# A nanobody against an ANTAR domain-containing protein

An arginine sits in a loop of this ANTAR domain-containing protein from Micrococcaceae, between a proline and a tryptophan, offering both a positive charge and a long aliphatic stem. The site also takes in a pair of glutamates and a largely nonpolar helical patch.

Target sequence: MVTRADALQYELGQGPCLTAWAMEETVIVRDVETDPRWPDWTDAVKGMPIHAVVSTPLIAEQECIGALKIYSDRAGAFDEDEARVLELFAAPAATLLANIQASEAPHRISEALAESLHSRDLVNRACGILMQRHSLTVDMALAELMRRARQQNSTLGQISADLVAGIPAALD

Starting nanobody: QVQLQESGGGLVQAGGSLRLSCAASGSIGSKYVLTWYRQAPGKQREWVATMFKEDVFWYASSVEGRFTLSRDNAKNTVYLQMNSLKPEDTAVYYCNLIGRYDAYWGQGTQVTVSS

Predicted starting complex, target first:
Amino acid sequence: MVTRADALQYELGQGPCLTAWAMEETVIVRDVETDPRWPDWTDAVKGMPIHAVVSTPLIAEQECIGALKIYSDRAGAFDEDEARVLELFAAPAATLLANIQASEAPHRISEALAESLHSRDLVNRACGILMQRHSLTVDMALAELMRRARQQNSTLGQISADLVAGIPAALD
Amino acid sequence: QVQLQESGGGLVQAGGSLRLSCAASGSIGSKYVLTWYRQAPGKQREWVATMFKEDVFWYASSVEGRFTLSRDNAKNTVYLQMNSLKPEDTAVYYCNLIGRYDAYWGQGTQVTVSS
């Protein structure tokens, strides 16, 4: 259900995460049902337990390389205070992601990150899953995704997609 | 505050081309999201194409390969070049710009593709 809401942004070419990434600014959606910015995405997620969103850009070395996001099933769950917390989290997350990219085979990792906004969104979602499941910091979650990609001779995007879809990893 | 004006619509024969313009006035900054939508009579609005960043453009599958976005920063104008037009492309075309808290829409421009 949440995975479908994320995919709909890419299918519809609109949404809070794509906007945060493009404008390089934190996006707060206090109430999905009343926000006028993404009418097609808002309509498509109607009936899902997604009523508030906060998304913040991941900026490393003055370049936006992705976005973090949180959904809530309660309208009004996020205001400037929650946005500020997410922004503080985003800075070390962006730095770690940029450092991981620099320490791997650059064309393979860079290619995975540069090919699709879908892959970028999947990395962010996979990171959140690992942090929740294993009580990891963002730095540790990103490092774990990279370790899995290396061990399976796969891309960061593919490992993230598998994790988000619930596909068991060989090294679980 | 921000106002958008579409232009360049008209009547064209199938297989022909048109270039739509979306000109923005007001204070819009250097980073913004601009989207083209279209709506035919009796149908729901359909996403056509989005400019997310200066060189990042996404297209709906129905127009990919035929339509091309571009922009002229000096004129604050985004263009939609529409080639190989089909009768199914007949619609009012709208541009939309995402602001910090709201969305700005143009009035629309009619595109009619005849057989």

All structures here were modelled, and each verdict on binding is a prediction drawn from the modelled interface, with nothing measured. Numbering is sequential along each chain and follows no antibody scheme.

At the start, the nanobody's CDR3 lay against that arginine, target Arg37, while CDR1 met target Met23 and Glu24. CDR2 covered the target's Tyr10, Gly13, Leu18, Trp21 and Ala22, and the framework added contacts of its own. Each variant was made from the template, meaning the best design up to that point.

## The helical patch and the edge of CDR3

The first variant changed tryptophan 58 to methionine, glycine 99 to glutamine and tyrosine 101 to glutamate. The tryptophan had covered target Tyr10, Gly13 and Leu18, while the other two only brushed the surface. Predicted affinity held level, and the template stayed. Binder Met58 kept only Tyr10, Glu101 paired with target Arg30, and Arg100 lost its salt bridge to target Glu25, so gains and losses may have cancelled.

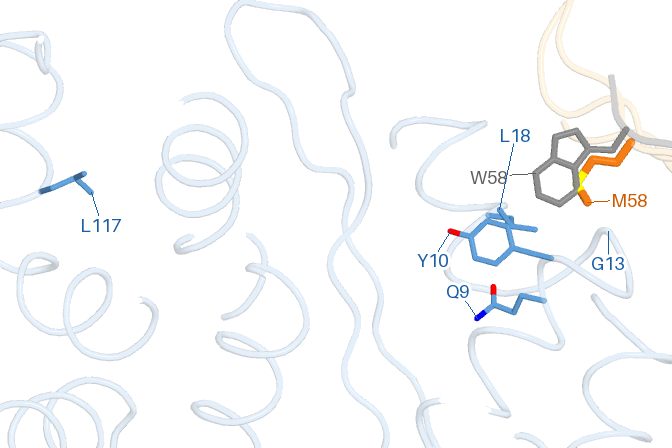
Tryptophan 58 to methionine near target Tyr10, Gly13 and Leu18, with the old side chain gray, the new one orange and target residues blue. Only one of the repeated predictions is pictured each time, with dashes for its possible hydrogen bonds; only those that persist from model to model count as bonds in the text.

Next came valine 56 to serine, arginine 100 to proline and alanine 103 to glutamine. The valine had rested on target Trp21, the arginine had bridged to Glu25, and the alanine had touched Arg37. Predicted affinity decreased sharply. Binder Ser56 hardly reached Trp21, although Pro100 met target Met23 and Gln103 hydrogen-bonded to the backbone of target Pro36. Lost nonpolar contact or a proline-constrained loop could have been responsible.

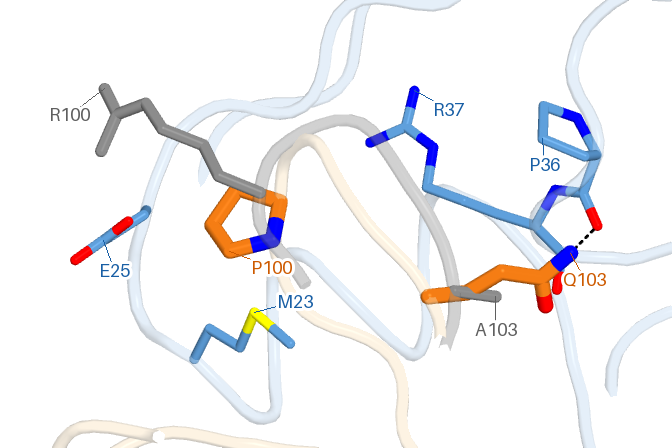
Arginine 100 to proline and alanine 103 to glutamine, with target Met23, Glu25, Pro36 and Arg37.

Isoleucine 98 to valine trimmed a side chain that lay against target Arg37. The change was expected to leave affinity about the same and was not kept. Valine still reached Arg37, suggesting that the missing carbon contributed little.

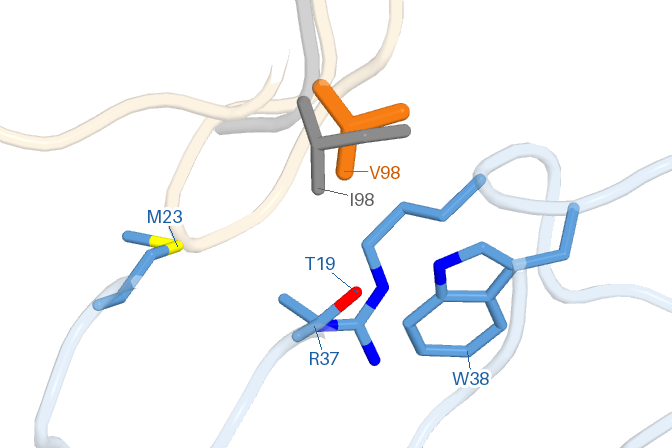
Isoleucine 98 to valine among target Thr19, Met23, Arg37 and Trp38.

## CDR1 beside target Met23 and Glu24

Lysine 31 to arginine was combined with tryptophan 58 to methionine and arginine 100 to glycine. The lysine had lain along target Met23 and Glu24, the tryptophan on the helical patch, and the arginine by Glu25. Predicted affinity was essentially unchanged, so the template stood. Binder Arg31 gained a salt bridge to Glu24, perhaps offsetting the lost Glu25 bridge and the smaller footprint of Met58.

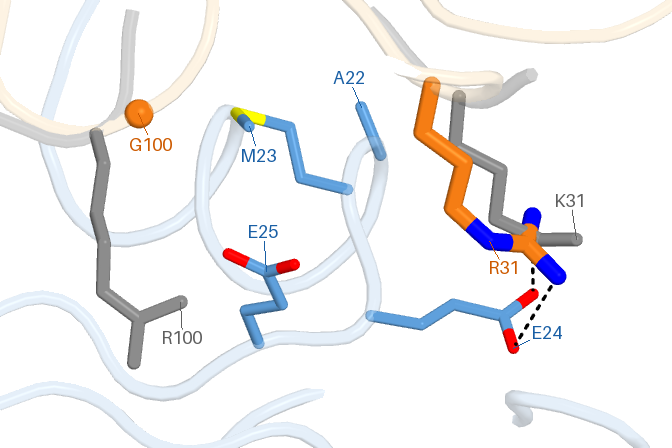
Lysine 31 to arginine and arginine 100 to glycine, beside target Met23, Glu24 and Glu25.

Lysine 31 to threonine, made alone, altered the same contact with target Met23 and Glu24. It was predicted to destabilize the complex. Threonine only grazed Met23, probably lacking both the reach and the positive charge that suit this acidic edge.

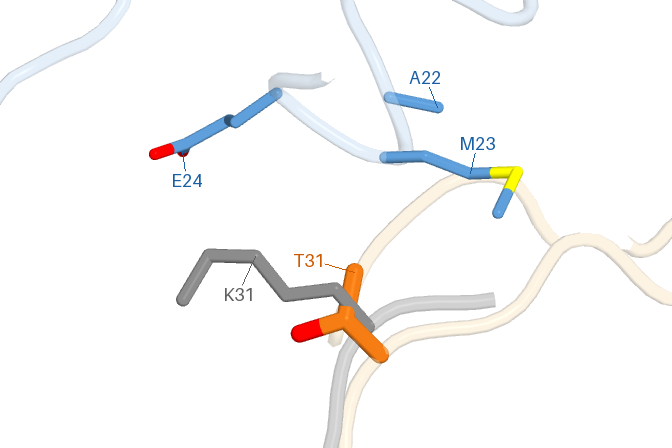
Lysine 31 to threonine beside target Ala22, Met23 and Glu24.

## Around the target's Arg37 loop

Alanine 103 to leucine enlarged a residue that had touched only target Arg37. Predicted affinity increased, and this variant became the template. Leucine spanned target Pro36 and Arg37, and its branched hydrocarbon likely suited the proline ring and arginine stem. Other contacts shifted too: binder Ile98 reached target Trp38, and binder Arg45 paired with target Asp43.

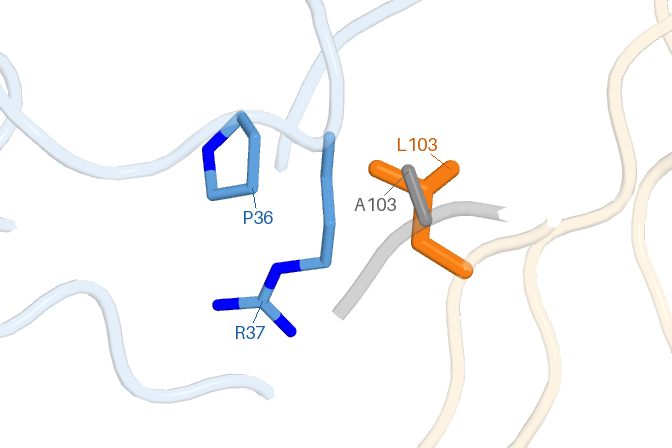
Alanine 103 to leucine against target Pro36 and Arg37.

The following variant carried lysine 53 to leucine, isoleucine 98 to aspartate and arginine 100 to histidine. The lysine had crossed target Trp21 and Ala22 to pair with Glu24, the isoleucine had met Arg37 and Trp38, and the arginine had paired with Glu25. These changes were expected to reduce affinity greatly. No reliable binding geometry emerged, though removing two salt bridges and putting a charge into a packed position are plausible causes.

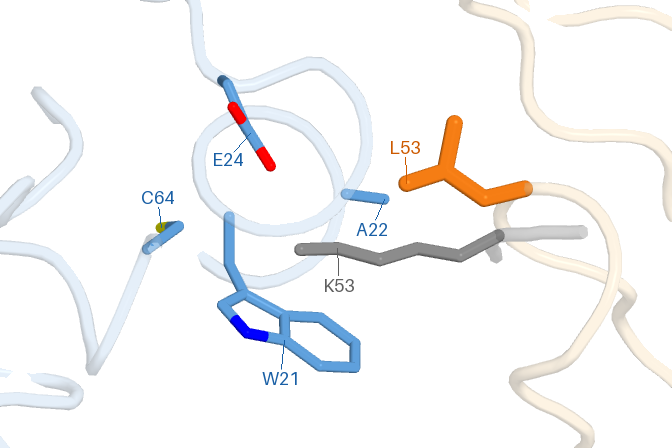
Lysine 53 to leucine near target Trp21, Ala22 and Glu24, with the variant laid onto the earlier pose.

Glycine 99 to glutamine, arginine 100 to glycine and tyrosine 101 to aspartate came together. Of the old residues, only the arginine had made a firm contact, with target Glu25. The set was predicted to stabilize the complex, and all three changes entered the template. Binder Asp101 formed a salt bridge with target Arg37, while Gln99 and Gly100 only skimmed the surface. The new charge pair is an attractive explanation, but no variant isolated it.

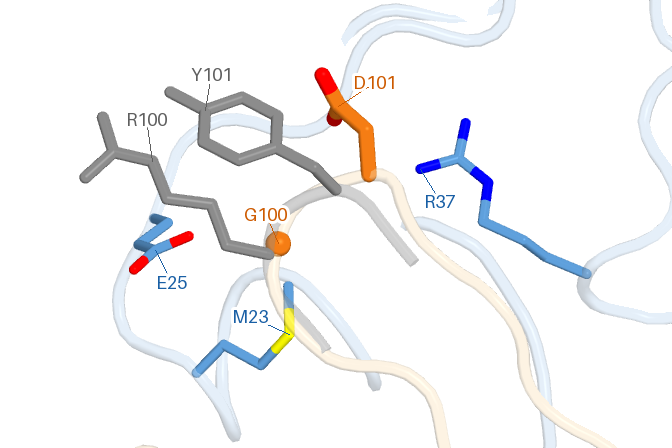
Arginine 100 to glycine and tyrosine 101 to aspartate, with target Met23, Glu25 and Arg37.

Another variant changed leucine 34 to methionine, aspartate 101 to tyrosine and leucine 103 to aspartate. The first had no lasting target contact, the second had paired with target Arg37, and the third had covered Pro36 and Arg37. A large decrease in predicted affinity followed. Binder Tyr101 lay on target Ile28 with the salt bridge gone, and Asp103 sat where leucine had been, probably a poor place to strip water from a carboxylate.

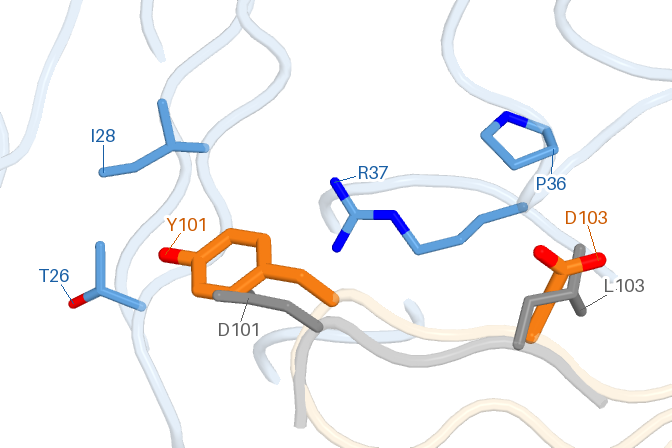
Aspartate 101 to tyrosine and leucine 103 to aspartate, near target Ile28, Pro36 and Arg37.

## The target's rim from Trp21 to Glu25

Tyrosine 32 to methionine accompanied lysine 53 to arginine and glycine 100 to tyrosine. The lysine had engaged target Trp21, Ala22 and Glu24, while the others made glancing contacts around Met23. Predicted affinity decreased. Binder Arg53 kept the lysine's partners and added a hydrogen bond to the Trp21 backbone, but binder Asp101 lost target Arg37 and approached the like charge of Glu25. Bulk at position 100 may have displaced the loop.

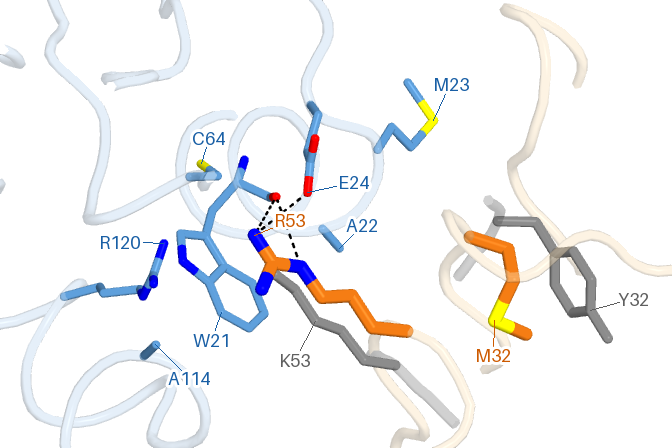
Lysine 53 to arginine and tyrosine 32 to methionine near target Trp21 through Glu24, with the old binder laid onto the new pose.

Lysine 53 to arginine recurred with aspartate 101 to glutamate and leucine 103 to phenylalanine. The lysine had held the target's rim, and the other two its Arg37 loop. This combination was predicted to destabilize the complex severely. Binder Arg53 and Phe103 retained their predecessors' partners, but Glu101 scarcely touched Arg37. The salt bridge may have needed aspartate's shorter length, although the other changes could share the blame.

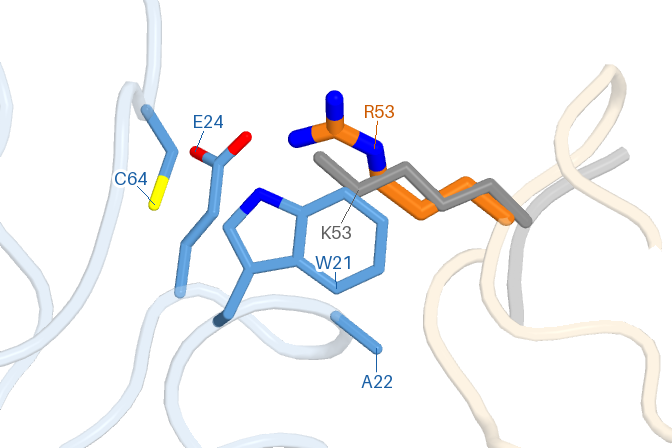
Lysine 53 to arginine beside target Trp21, Ala22 and Glu24.

Lysine 31 to arginine was then made alone, in a template whose lysine both lay along target Met23 and paired with Glu24. Predicted affinity hardly moved, and lysine stayed. Arginine reproduced those contacts, so either long cation seemed to serve.

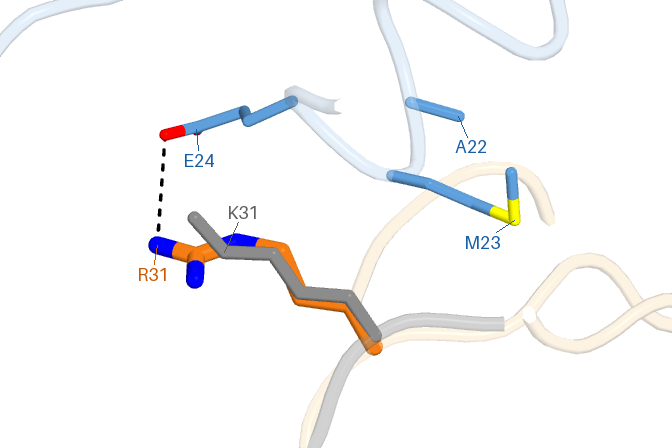
Lysine 31 to arginine near target Met23 and Glu24, with the old binder laid onto the new pose.

Lysine 31 to tyrosine, phenylalanine 52 to valine and isoleucine 98 to tyrosine involved all three CDRs. The lysine had met target Met23 and Glu24, the phenylalanine Gly13, Leu18, Trp21 and Ala22, and the isoleucine Arg37 and Trp38. Predicted affinity decreased steeply. The nanobody could not be placed with confidence, so crowding at position 98 and lost contact at the other two remain conjectures.

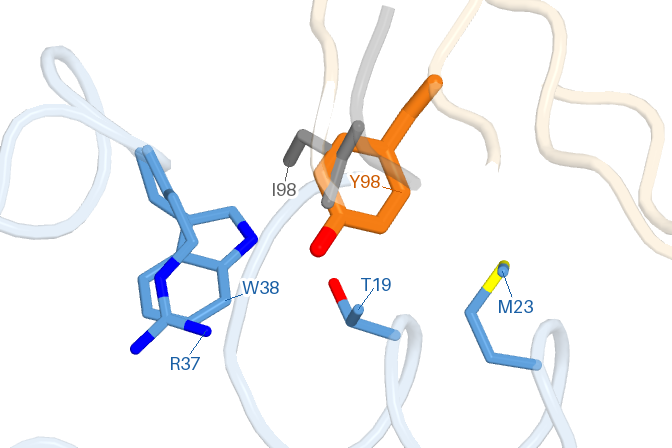
Isoleucine 98 to tyrosine among target Thr19, Met23, Arg37 and Trp38.

Tyrosine 32 to leucine came with glycine 100 to methionine and aspartate 101 to tyrosine. The first two had brushed target Met23, and the aspartate had paired with Arg37. The variant was expected to reduce affinity markedly. Binder Tyr101 hydrogen-bonded to target Glu25 instead, while Leu32 and Met100 added little. Loss of the aspartate, or of glycine's flexibility beside it, probably contributed.

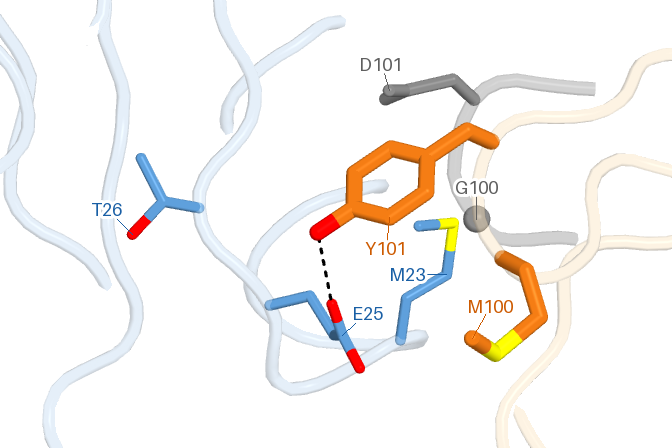
Aspartate 101 to tyrosine and glycine 100 to methionine near target Met23, Glu25 and Thr26, with the old binder laid onto the new pose.

## CDR2 and its neighbouring loops

Lysine 53 to isoleucine, tryptophan 58 to valine and isoleucine 98 to glutamine were tried together. The lysine had held the target's rim, the tryptophan Tyr10 and Leu18, and the isoleucine Arg37 and Trp38. The changes were predicted to destabilize the complex greatly, and left no trustworthy geometry to inspect. Binder Lys53 and Ile98 had again been replaced together, suggesting that at least one mattered.

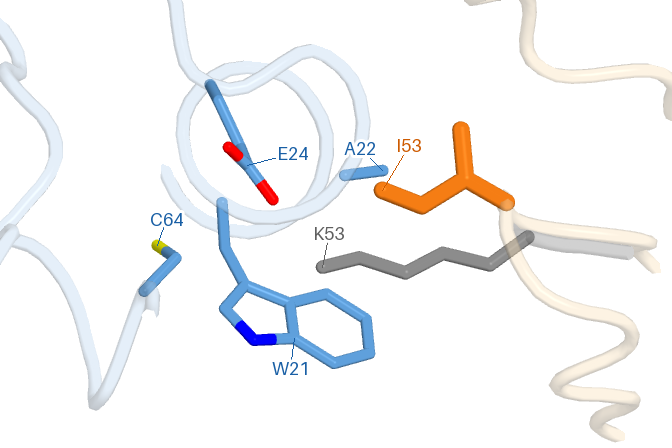
Lysine 53 to isoleucine near target Trp21, Ala22 and Glu24, with the variant laid onto the earlier pose.

Tyrosine 32 to phenylalanine joined phenylalanine 52 to leucine and leucine 103 to arginine. The old residues had, respectively, grazed target Met23, sat on the helical patch and covered Pro36 and Arg37. Predicted affinity decreased by a wide margin. The model settled on no dependable placement, but a positive charge beside target Arg37 could well have been repulsive.

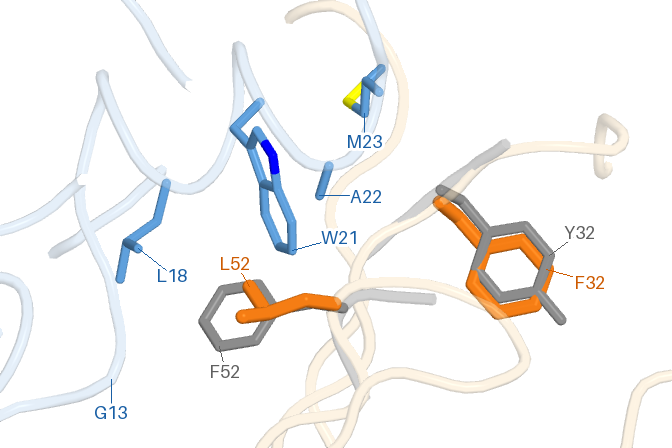
Phenylalanine 52 to leucine and tyrosine 32 to phenylalanine, with target Leu18, Trp21, Ala22 and Met23.

Glycine 29 to arginine was combined with phenylalanine 52 to leucine and tryptophan 58 to methionine. The glycine had no consistent partner, while the two aromatics had shared the target's helical patch. The set was expected to enhance affinity and became the template. Binder Arg29 formed a salt bridge with target Glu25, Leu52 retained target Leu18, Trp21 and Ala22, and Met58 lay on target Tyr10 and Gly13. The new bridge may have supplied the gain while the smaller side chains preserved enough packing, but their effects were not separated.

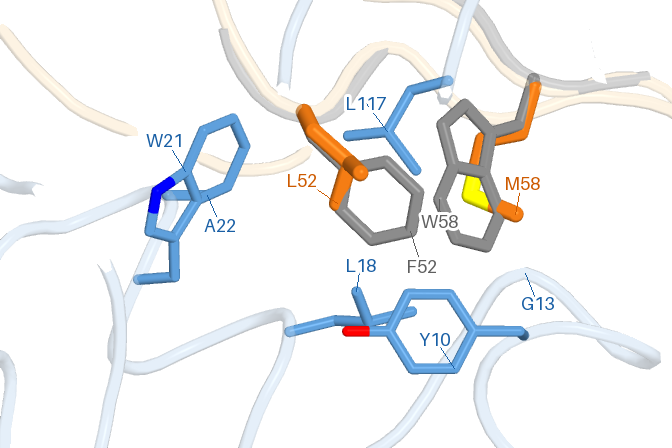
Phenylalanine 52 to leucine and tryptophan 58 to methionine near target Tyr10, Gly13, Leu18 and Trp21, with the old binder laid onto the new pose.

## The whole interface

That variant was the best overall, with a confidently modelled interface and predicted affinity far above that of the starting nanobody. It carried binder Arg29, Leu52, Met58, Gln99, Gly100, Asp101 and Leu103.

Final nanobody: QVQLQESGGGLVQAGGSLRLSCAASGSIRSKYVLTWYRQAPGKQREWVATMLKEDVFMYASSVEGRFTLSRDNAKNTVYLQMNSLKPEDTAVYYCNLIQGDDLYWGQGTQVTVSS

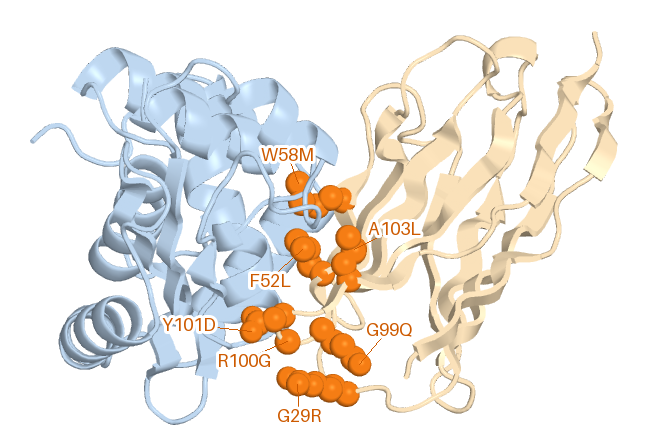
The final complex, with the target pale blue, the binder pale orange and side chains that differ from the start as orange spheres.

The predictions favor aliphatic side chains against the target's Arg37 loop: isoleucine or valine at binder position 98, and leucine at 103, the only gain traced to a single change. They also favor glycine at 100 with aspartate at 101, although that aspartate's salt bridge was not among the final model's contacts.

Facing target Glu24 and Glu25, the preference is for long, positive side chains at binder positions 29, 31 and 53. The helical patch suits nonpolar residues at 52, 56 and 58, which need not be aromatic. Binder Tyr37, Arg45, Trp47 and Thr50 also carried the interface but were never varied.

The predictions argue against shortening position 31 to threonine. Less certainly, since these changes came in groups, they discourage charge at 103, polar or bulky residues at 98, large side chains at 100 within the final CDR3, and loss of the positive charge at 53.